# Mutating an antibody Fv against fatty acid-binding protein 5

Target, fatty acid-binding protein 5: MASLKDLEGKWRLMESHGFEEYMKELGVGLALRKMAAMAKPDCIITCDGNNITVKTESTVKTTVFSCNLGEKFDETTADGRKTETVCTFQDGALVQHQQWDGKESTITRKLKDGKMIVECVMNNATCTRVYEKVQ

Starting Fv, with its heavy (H:) and light (L:) chains each numbered sequentially: VH: QVQLQQSGAEVMKPGASVKISCKGTGYTFTDSFMEWVKQRPGHGLERIGEIDPEDGSTNYNEKFRGKATFTADKSSKTAYMQLSSLTSEDSAVYYCARMDKLKLYHEYWGQGTSVTVSS VL: DVLMTQTPLSLPVSLGDQASISCRSSQSYDPELEKMFFEWYLQKPGQSPKLLIYKASNRLSGVPDRFSGSGSGTDFTLKISRVEAEDLGVYYCFQDLMVNTTFGGGTKLEIK

A model of the two together, with the target as the first chain:
Amino acid sequence: MASLKDLEGKWRLMESHGFEEYMKELGVGLALRKMAAMAKPDCIITCDGNNITVKTESTVKTTVFSCNLGEKFDETTADGRKTETVCTFQDGALVQHQQWDGKESTITRKLKDGKMIVECVMNNATCTRVYEKVQ
Amino acid sequence: QVQLQQSGAEVMKPGASVKISCKGTGYTFTDSFMEWVKQRPGHGLERIGEIDPEDGSTNYNEKFRGKATFTADKSSKTAYMQLSSLTSEDSAVYYCARMDKLKLYHEYWGQGTSVTVSS
Amino acid sequence: DVLMTQTPLSLPVSLGDQASISCRSSQSYDPELEKMFFEWYLQKPGQSPKLLIYKASNRLSGVPDRFSGSGSGTDFTLKISRVEAEDLGVYYCFQDLMVNTTFGGGTKLEIK
Repeated sequence: MASLKDLEGKWRLMESHGFEEYMKELGVGLALRKMAAMAKPDCIITCDGNNITVKTESTVKTTVFSCNLGEKFDETTADGRKTETVCTFQDGALVQHQQWDGKESTITRKLKDGKMIVECVMNNATCTRVYEKVQ
Repeated sequence: QVQLQQSGAEVMKPGASVKISCKGTGYTFTDSFMEWVKQRPGHGLERIGEIDPEDGSTNYNEKFRGKATFTADKSSKTAYMQLSSLTSEDSAVYYCARMDKLKLYHEYWGQGTSVTVSS
Repeated sequence: DVLMTQTPLSLPVSLGDQASISCRSSQSYDPELEKMFFEWYLQKPGQSPKLLIYKASNRLSGVPDRFSGSGSGTDFTLKISRVEAEDLGVYYCFQDLMVNTTFGGGTKLEIK
């Protein structure tokens, strides 16, 4: 069973499926959605006990959040939403649950075959993004 | 010279559907997004949503989800908006507006299409 | 959802006056994206809206230099240094980031 520590490191986006559909469900405007779909971000995860920091870097935008597992915090997402977010670690996956304006979205990060599989879900839209470790 | 030519005025009964067209000339039709905007008499502008004519992808303001449906026909270089289940609240002038995918602003607007829903 | 609020709703002026119109968003996003997709429009009676300012501060070709746009974050301003008769009408702001955001409520620039 993978641990939270196994997600630590620098990861580079290699594959993306369903990201435009996910952003559409979030209400992202068409122009910004098309721009974001072309980005190939790096994701940097650091862990210190139950504290995690997730940084996403691209040529377009950099975002960062830090939190303690199980504790709610205020997050500003890459697309500009201000959410109440809680992160947990469940069944080998880092689960990030966001709530805003009566809506919700869940992002999971799980190690599989040496790759980080990120699944984004809102309503019926599901996105899968595959990251590889940067050497 | 970029031009957006919209279809003519429509007088409709409650419960009907109407389809408004917006033909784009003077540019490559698929190099732009098309925005749709509503203006009721005596009111401001309301954004309905947008379409990418290249792949047919759409985005709708939640107020208009289920009310408005966008399509685009590349061969005729025409964008369409259908309004369903018309009520008096749908009586308005409707505009299309073109956003160039590189410039990212709405420089060109259609002349507007008046829809009147009368009982 | 992000609401665009314009003030004032009505702006009576004499020709030659300076005019200033404010547009405020209810939430802050990314400052650079907020500017990039921020637009000002003028609509005269019986006409389609006409773009004046794009990317918060850039005048569209053909727009007189008496128009200037500024702002960042949640607060944007359109200024007209010397109002002329052709400037009368309703001004709207718009920020094309999220599909549920719509135009500001409008500011009517009119003669006293």

All structures and binding effects here were computed and would need experiments to confirm them.

## CDR-L1 and the heavy-chain loops at the target's helices

The first variant was H:I51F/L:L33H. H:I51 only grazed target L30, while L:L33 rested against target L32. One would expect this variant to bind just as tightly as the starting design, which remained the reference. The phenylalanine was still marginal to the interface, and the histidine kept the contact with target L32. Neither position seemed to depend on its original aliphatic side chain.

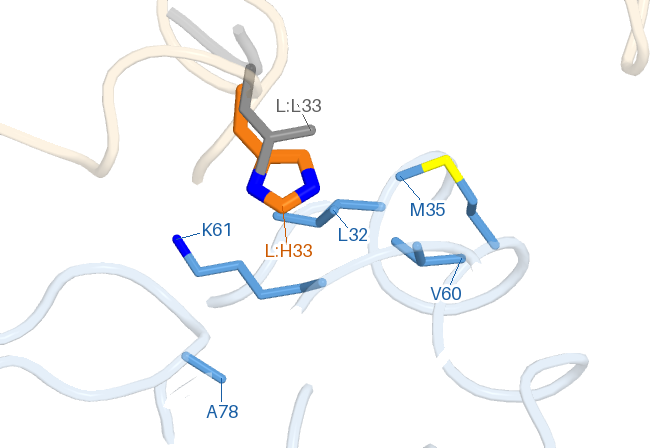
L:L33H beside target L32, M35 and K61, with the old side chain gray, the new one orange and target residues blue. These views use one predicted model apiece and draw its polar contacts as dashes; a bond that most other predictions lack is treated as absent in the text.

H:F33N/L:V99M changed a ring that lay against target L30, A31 and K34, and a valine that touched target G27 and shared a backbone hydrogen bond with it. The prediction for this pair: binding far down against the reference, which was kept. The variant could not be placed reliably on the target, so there were no new contacts to read, and this result alone could not separate the two mutations.

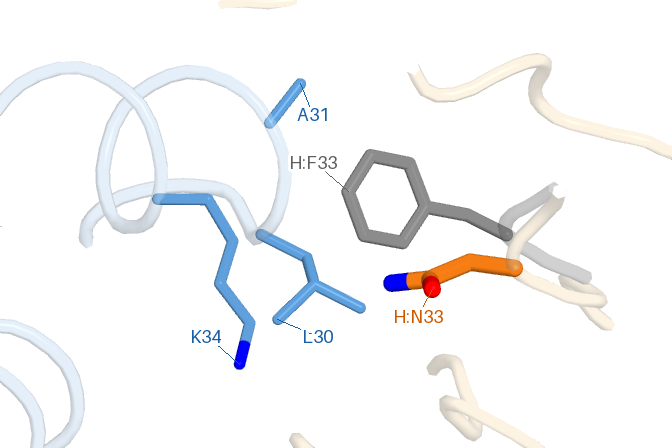
H:F33N near target L30, A31 and K34, with the variant superimposed on the earlier design's pose.

H:F33N was then made alone, removing the same ring from target L30, A31 and K34. With this single mutation, the Fv was predicted to bind far less strongly, and the reference stood. Again no trustworthy binding geometry emerged. The asparagine was therefore enough to cause a large loss, probably because a small polar amide cannot cover the nonpolar patch formed by a leucine, an alanine and the stem of a lysine.

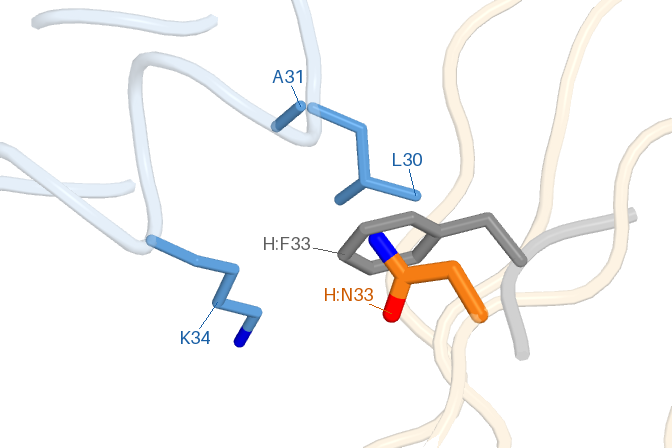
H:F33N with target L30, A31 and K34.

H:T58A removed a hydroxyl that hydrogen-bonded to target K24, from a residue whose backbone also bonded to target K24 and R33. It seemed to leave predicted affinity where it was, and was not carried forward. Of those bonds, the alanine kept only the one from its backbone to target K24. The hydroxyl probably added little, as is common for surface hydrogen bonds that compete with water.

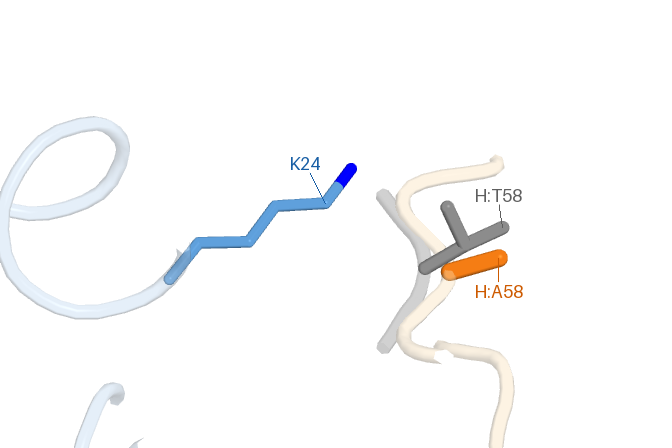
H:T58A beside target K24.

In H:S57G/L:S28H, the heavy-chain serine had hydrogen-bonded to target K34, and the light-chain serine had just brushed target G80 and K82. Adding the pair was expected to make binding no different, so the reference was unchanged. The glycine lost the hydrogen bond, and the histidine only skimmed target G80. H:D52 and H:D55 already formed salt bridges with target K34, which may have made the serine's bond dispensable.

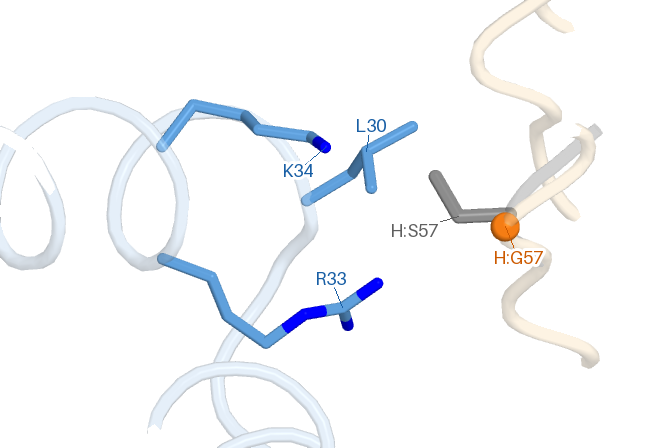
H:S57G with target L30, R33 and K34.

## CDR-L3 and the target's G27–G29 loop

L:D96G/L:V99T replaced an aspartate with no persistent target contact and the valine that sat against target G27. One would expect this variant to bind more tightly than the reference, and it became the new reference.

L:T99 kept the valine's packing and backbone bond, and added a hydrogen bond from its hydroxyl to the backbone of target G27. L:F37 gained contact with target L32, although H:E50, H:T58 and H:N59 each lost a hydrogen bond. Threonine, shaped like valine but polar, plausibly suited the exposed backbone of the target loop. Glycine may also have helped by removing a charge or relaxing CDR-L3, and neither mutation was tested alone.

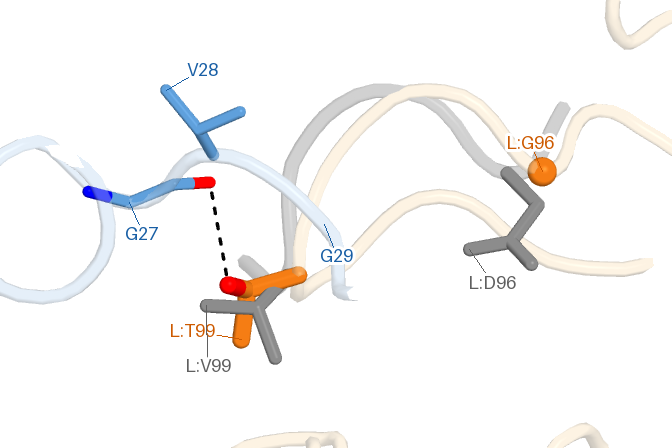
L:V99T and L:D96G beside target G27, V28 and G29.

L:M98R replaced a methionine that leaned on target V28. The computed result: binding up against the reference, and the mutation was carried forward. The arginine lay against target G27, hydrogen-bonded to the backbone of target L26 and G27, and formed a salt bridge with target D79. Its long reach and multiple hydrogen-bond donors probably suited this cluster of oxygen atoms well enough to outweigh the nearby positive charge of target R81.

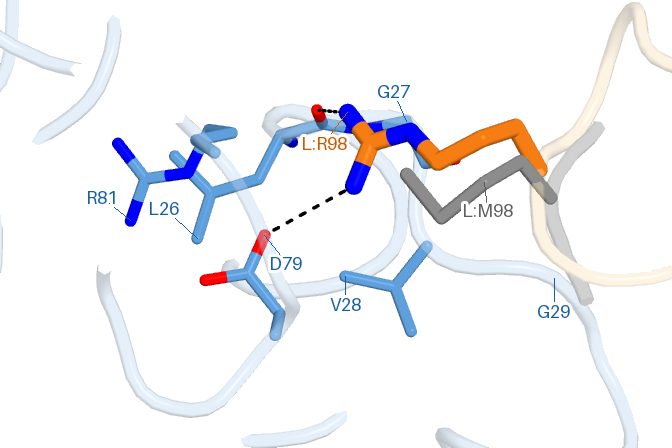
L:M98R among target L26, G27, V28, D79 and R81.

H:N59W/L:T99W introduced two tryptophans. In the reference, H:N59 lightly touched target L30 and R33, while L:T99 packed against target G27 and bonded to it through the backbone. So mutated, the Fv was predicted to bind far less strongly, and the pair was dropped.

H:W59 met target G29, and L:W99 met target G27 and R81. However, the hydrogen bonds from L:L97, L:R98 and light-chain position 99 to target G29, L26 and G27, respectively, disappeared, as did the packing of L:L33 against target L32. The added bulk probably displaced CDR-L3, though either ring or both could have been responsible.

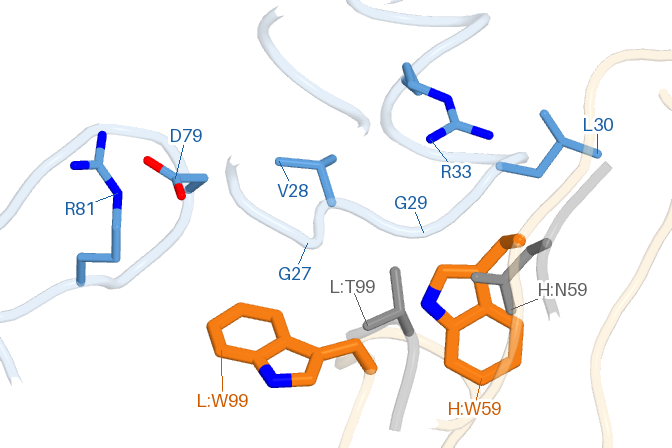
L:T99W and H:N59W around target G27, G29, L30, R33 and R81.

L:Y29F/L:R98Y altered a tyrosine resting on target G80 and the arginine linking target L26, G27 and D79. This appeared to leave modelled affinity much lower, and the reference was retained. L:F29 spread over target T76, G80 and K82, but L:Y98 hardly reached target D79, and the backbone bonds of L:L97 and L:T99 to the target loop were lost. The extra packing apparently could not replace that polar network, although the two mutations were not separated.

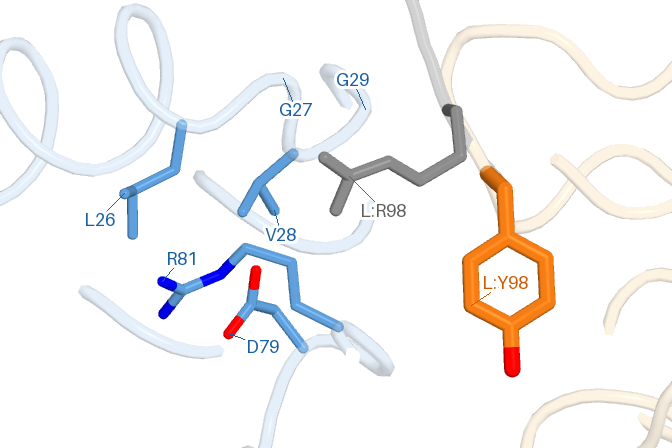
L:R98Y with target L26, G27, D79 and R81.

H:F33Y/L:S28Q/L:R98Q changed the ring over target L30, A31 and K34, a serine at the fringe of target K82, and the arginine paired with target D79. Adding all three was expected to make no difference to binding, and none was kept.

H:Y33 preserved the phenylalanine's contacts, consistent with a preference for an aromatic ring there. L:Q28 packed against target K82, whereas L:Q98 made only glancing contacts. H:E50 and H:N59 regained hydrogen bonds to the target backbone. These gains may have offset the missing salt bridge, or glutamine may simply have been a tolerable substitute for arginine.

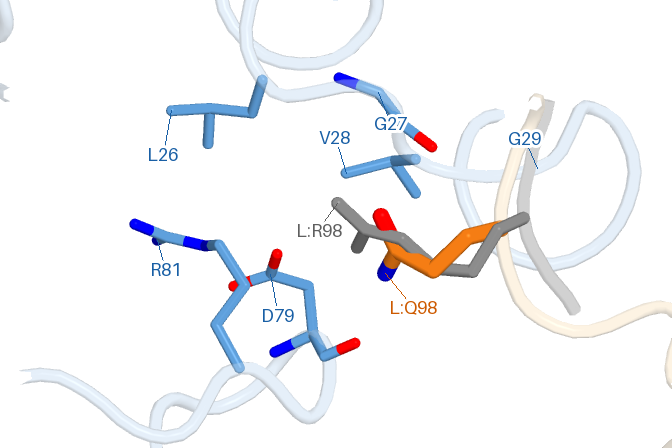
L:R98Q beside target L26, G27, V28, G29 and D79.

L:S28D/L:L97F/L:R98N replaced the same serine and arginine, along with a leucine whose backbone bonded to target G29. One would expect this variant to bind more weakly than the reference, and it was set aside. L:D28 formed a salt bridge with target K82, but L:F97 and L:N98 only grazed the target, without the earlier hydrogen bonds or the bridge to target D79. A peripheral charge pair seemed too little to compensate for loosening two adjacent CDR-L3 positions.

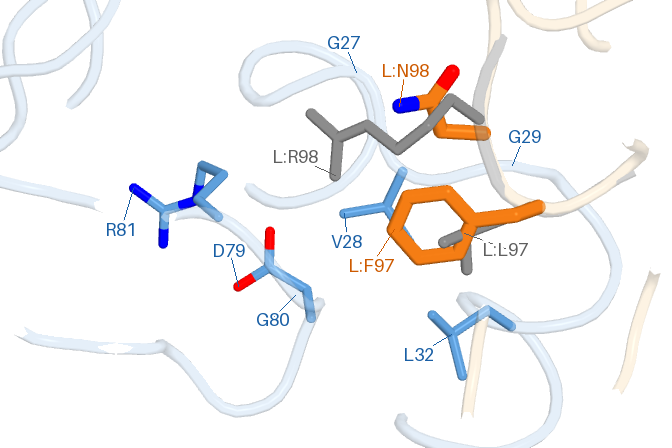
L:R98N and L:L97F near target G27, G29, L32, D79 and G80.

## CDR-H2 and the target's basic patch

In H:S57D/L:E34Q/L:M36L, the serine had hydrogen-bonded to target K34, the glutamate had no lasting target contact, and the methionine had brushed target M35. The prediction for the trio: binding up against the reference, which this variant replaced.

H:D57 formed salt bridges with target K24, R33 and K34 and packed against target L30 and K34, despite lying near the acidic target E20. H:E50 and H:N59 gained hydrogen bonds, while L:Q34 and L:L36 made no consistent contact. A carboxylate among three basic side chains was the most visible explanation, but it was not tested apart from the light-chain mutations.

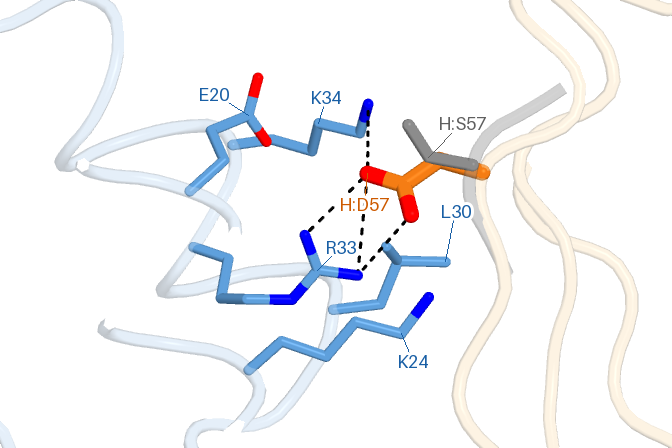
H:S57D among target E20, K24, L30, R33 and K34.

H:D57S/L:L36M/L:T99P reverted that bridging aspartate and the noncontacting leucine, and replaced the threonine bonded to target G27. With these mutations, the Fv was predicted to bind just as strongly, and the reference stayed.

H:S57 returned to hydrogen-bonding with target K34. L:P99, lacking a backbone NH, lost its hold on target G27 and settled against target G29, and L:L97 lost its backbone bond too. The contacts did not explain why so many losses were tolerated. Proline may have stiffened the loop usefully, or the retained L:E34Q may have mattered indirectly, so the aspartate's share of the earlier gain remained uncertain.

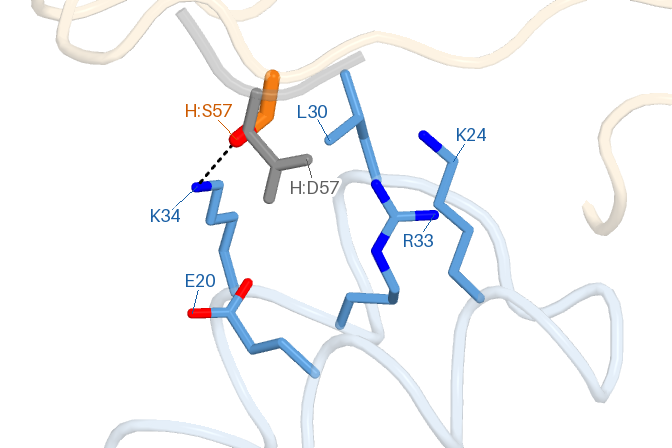
H:D57S with target E20, K24, L30, R33 and K34.

## The CDR3 loops and target D79

H:K101V/L:R98Y replaced a CDR-H3 lysine with no stable target contact and the arginine that bonded to target L26, bridged to target D79 and lay against target G27 and R81. The pair seemed to leave predicted affinity lower and was not adopted.

This time L:Y98 packed against target G27 and hydrogen-bonded to the backbone of target D79, G80 and R81. The salt bridge was gone, however, as were the contacts of L:Y29 with target G80 and H:T58 with target R33. Both variants containing L:R98Y lost ground, suggesting that tyrosine was a poor substitute, although each carried a second mutation.

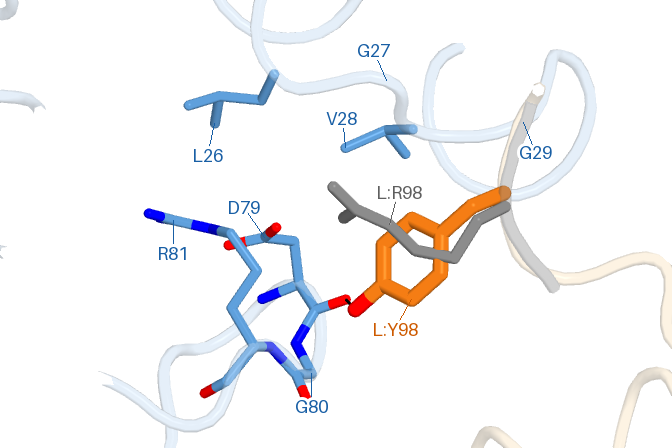
L:R98Y beside target L26, G27, D79, G80 and R81.

## The whole interface

The best design carried H:S57D/L:E34Q/L:M36L/L:D96G/L:M98R/L:V99T. It was predicted to bind far more tightly than the starting Fv, with a confidently modelled interface.

Its sequence: VH: QVQLQQSGAEVMKPGASVKISCKGTGYTFTDSFMEWVKQRPGHGLERIGEIDPEDGDTNYNEKFRGKATFTADKSSKTAYMQLSSLTSEDSAVYYCARMDKLKLYHEYWGQGTSVTVSS VL: DVLMTQTPLSLPVSLGDQASISCRSSQSYDPELQKLFFEWYLQKPGQSPKLLIYKASNRLSGVPDRFSGSGSGTDFTLKISRVEAEDLGVYYCFQGLRTNTTFGGGTKLEIK

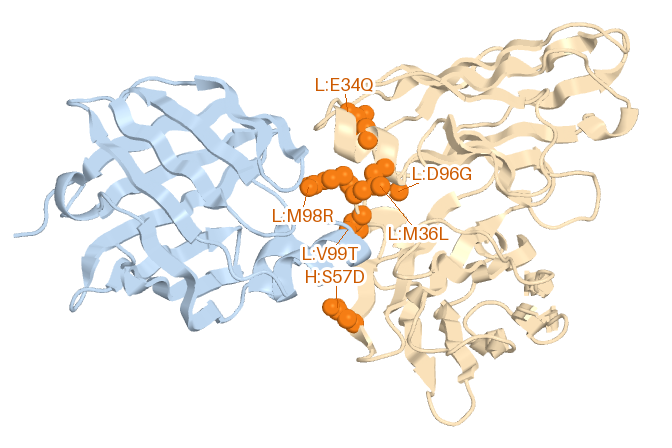
The whole final complex, with the target pale blue, the binder pale orange and side chains that differ from the start as orange spheres.

On the heavy chain, the predictions favored an aromatic ring at position 33 over target L30, A31 and K34. Phenylalanine served, and tyrosine was tolerated in combination. Beside it, the best design presented acidic H:D52, H:D55 and H:D57 to the basic patch of target K24, R33 and K34, though a variant with H:S57 did about as well.

On the light chain, they favored a CDR-L3 fitted closely to the target's G27–G29 loop. L:R98, reaching both the loop backbone and target D79, was the only gain shown by a single mutation. Position 99 appeared to suit a compact residue: threonine, gained together with L:G96, or proline in one combination. H:I51, H:T58, L:S28 and L:L33 appeared more forgiving.

The predictions argued against replacing the H:F33 ring with a small polar residue, and against paired tryptophans at H:N59 and L:T99. Less conclusively, they disfavored L:R98Y and the combination containing L:L97F/L:R98N. New contacts made at the expense of CDR-L3's hydrogen bonds never improved predicted binding.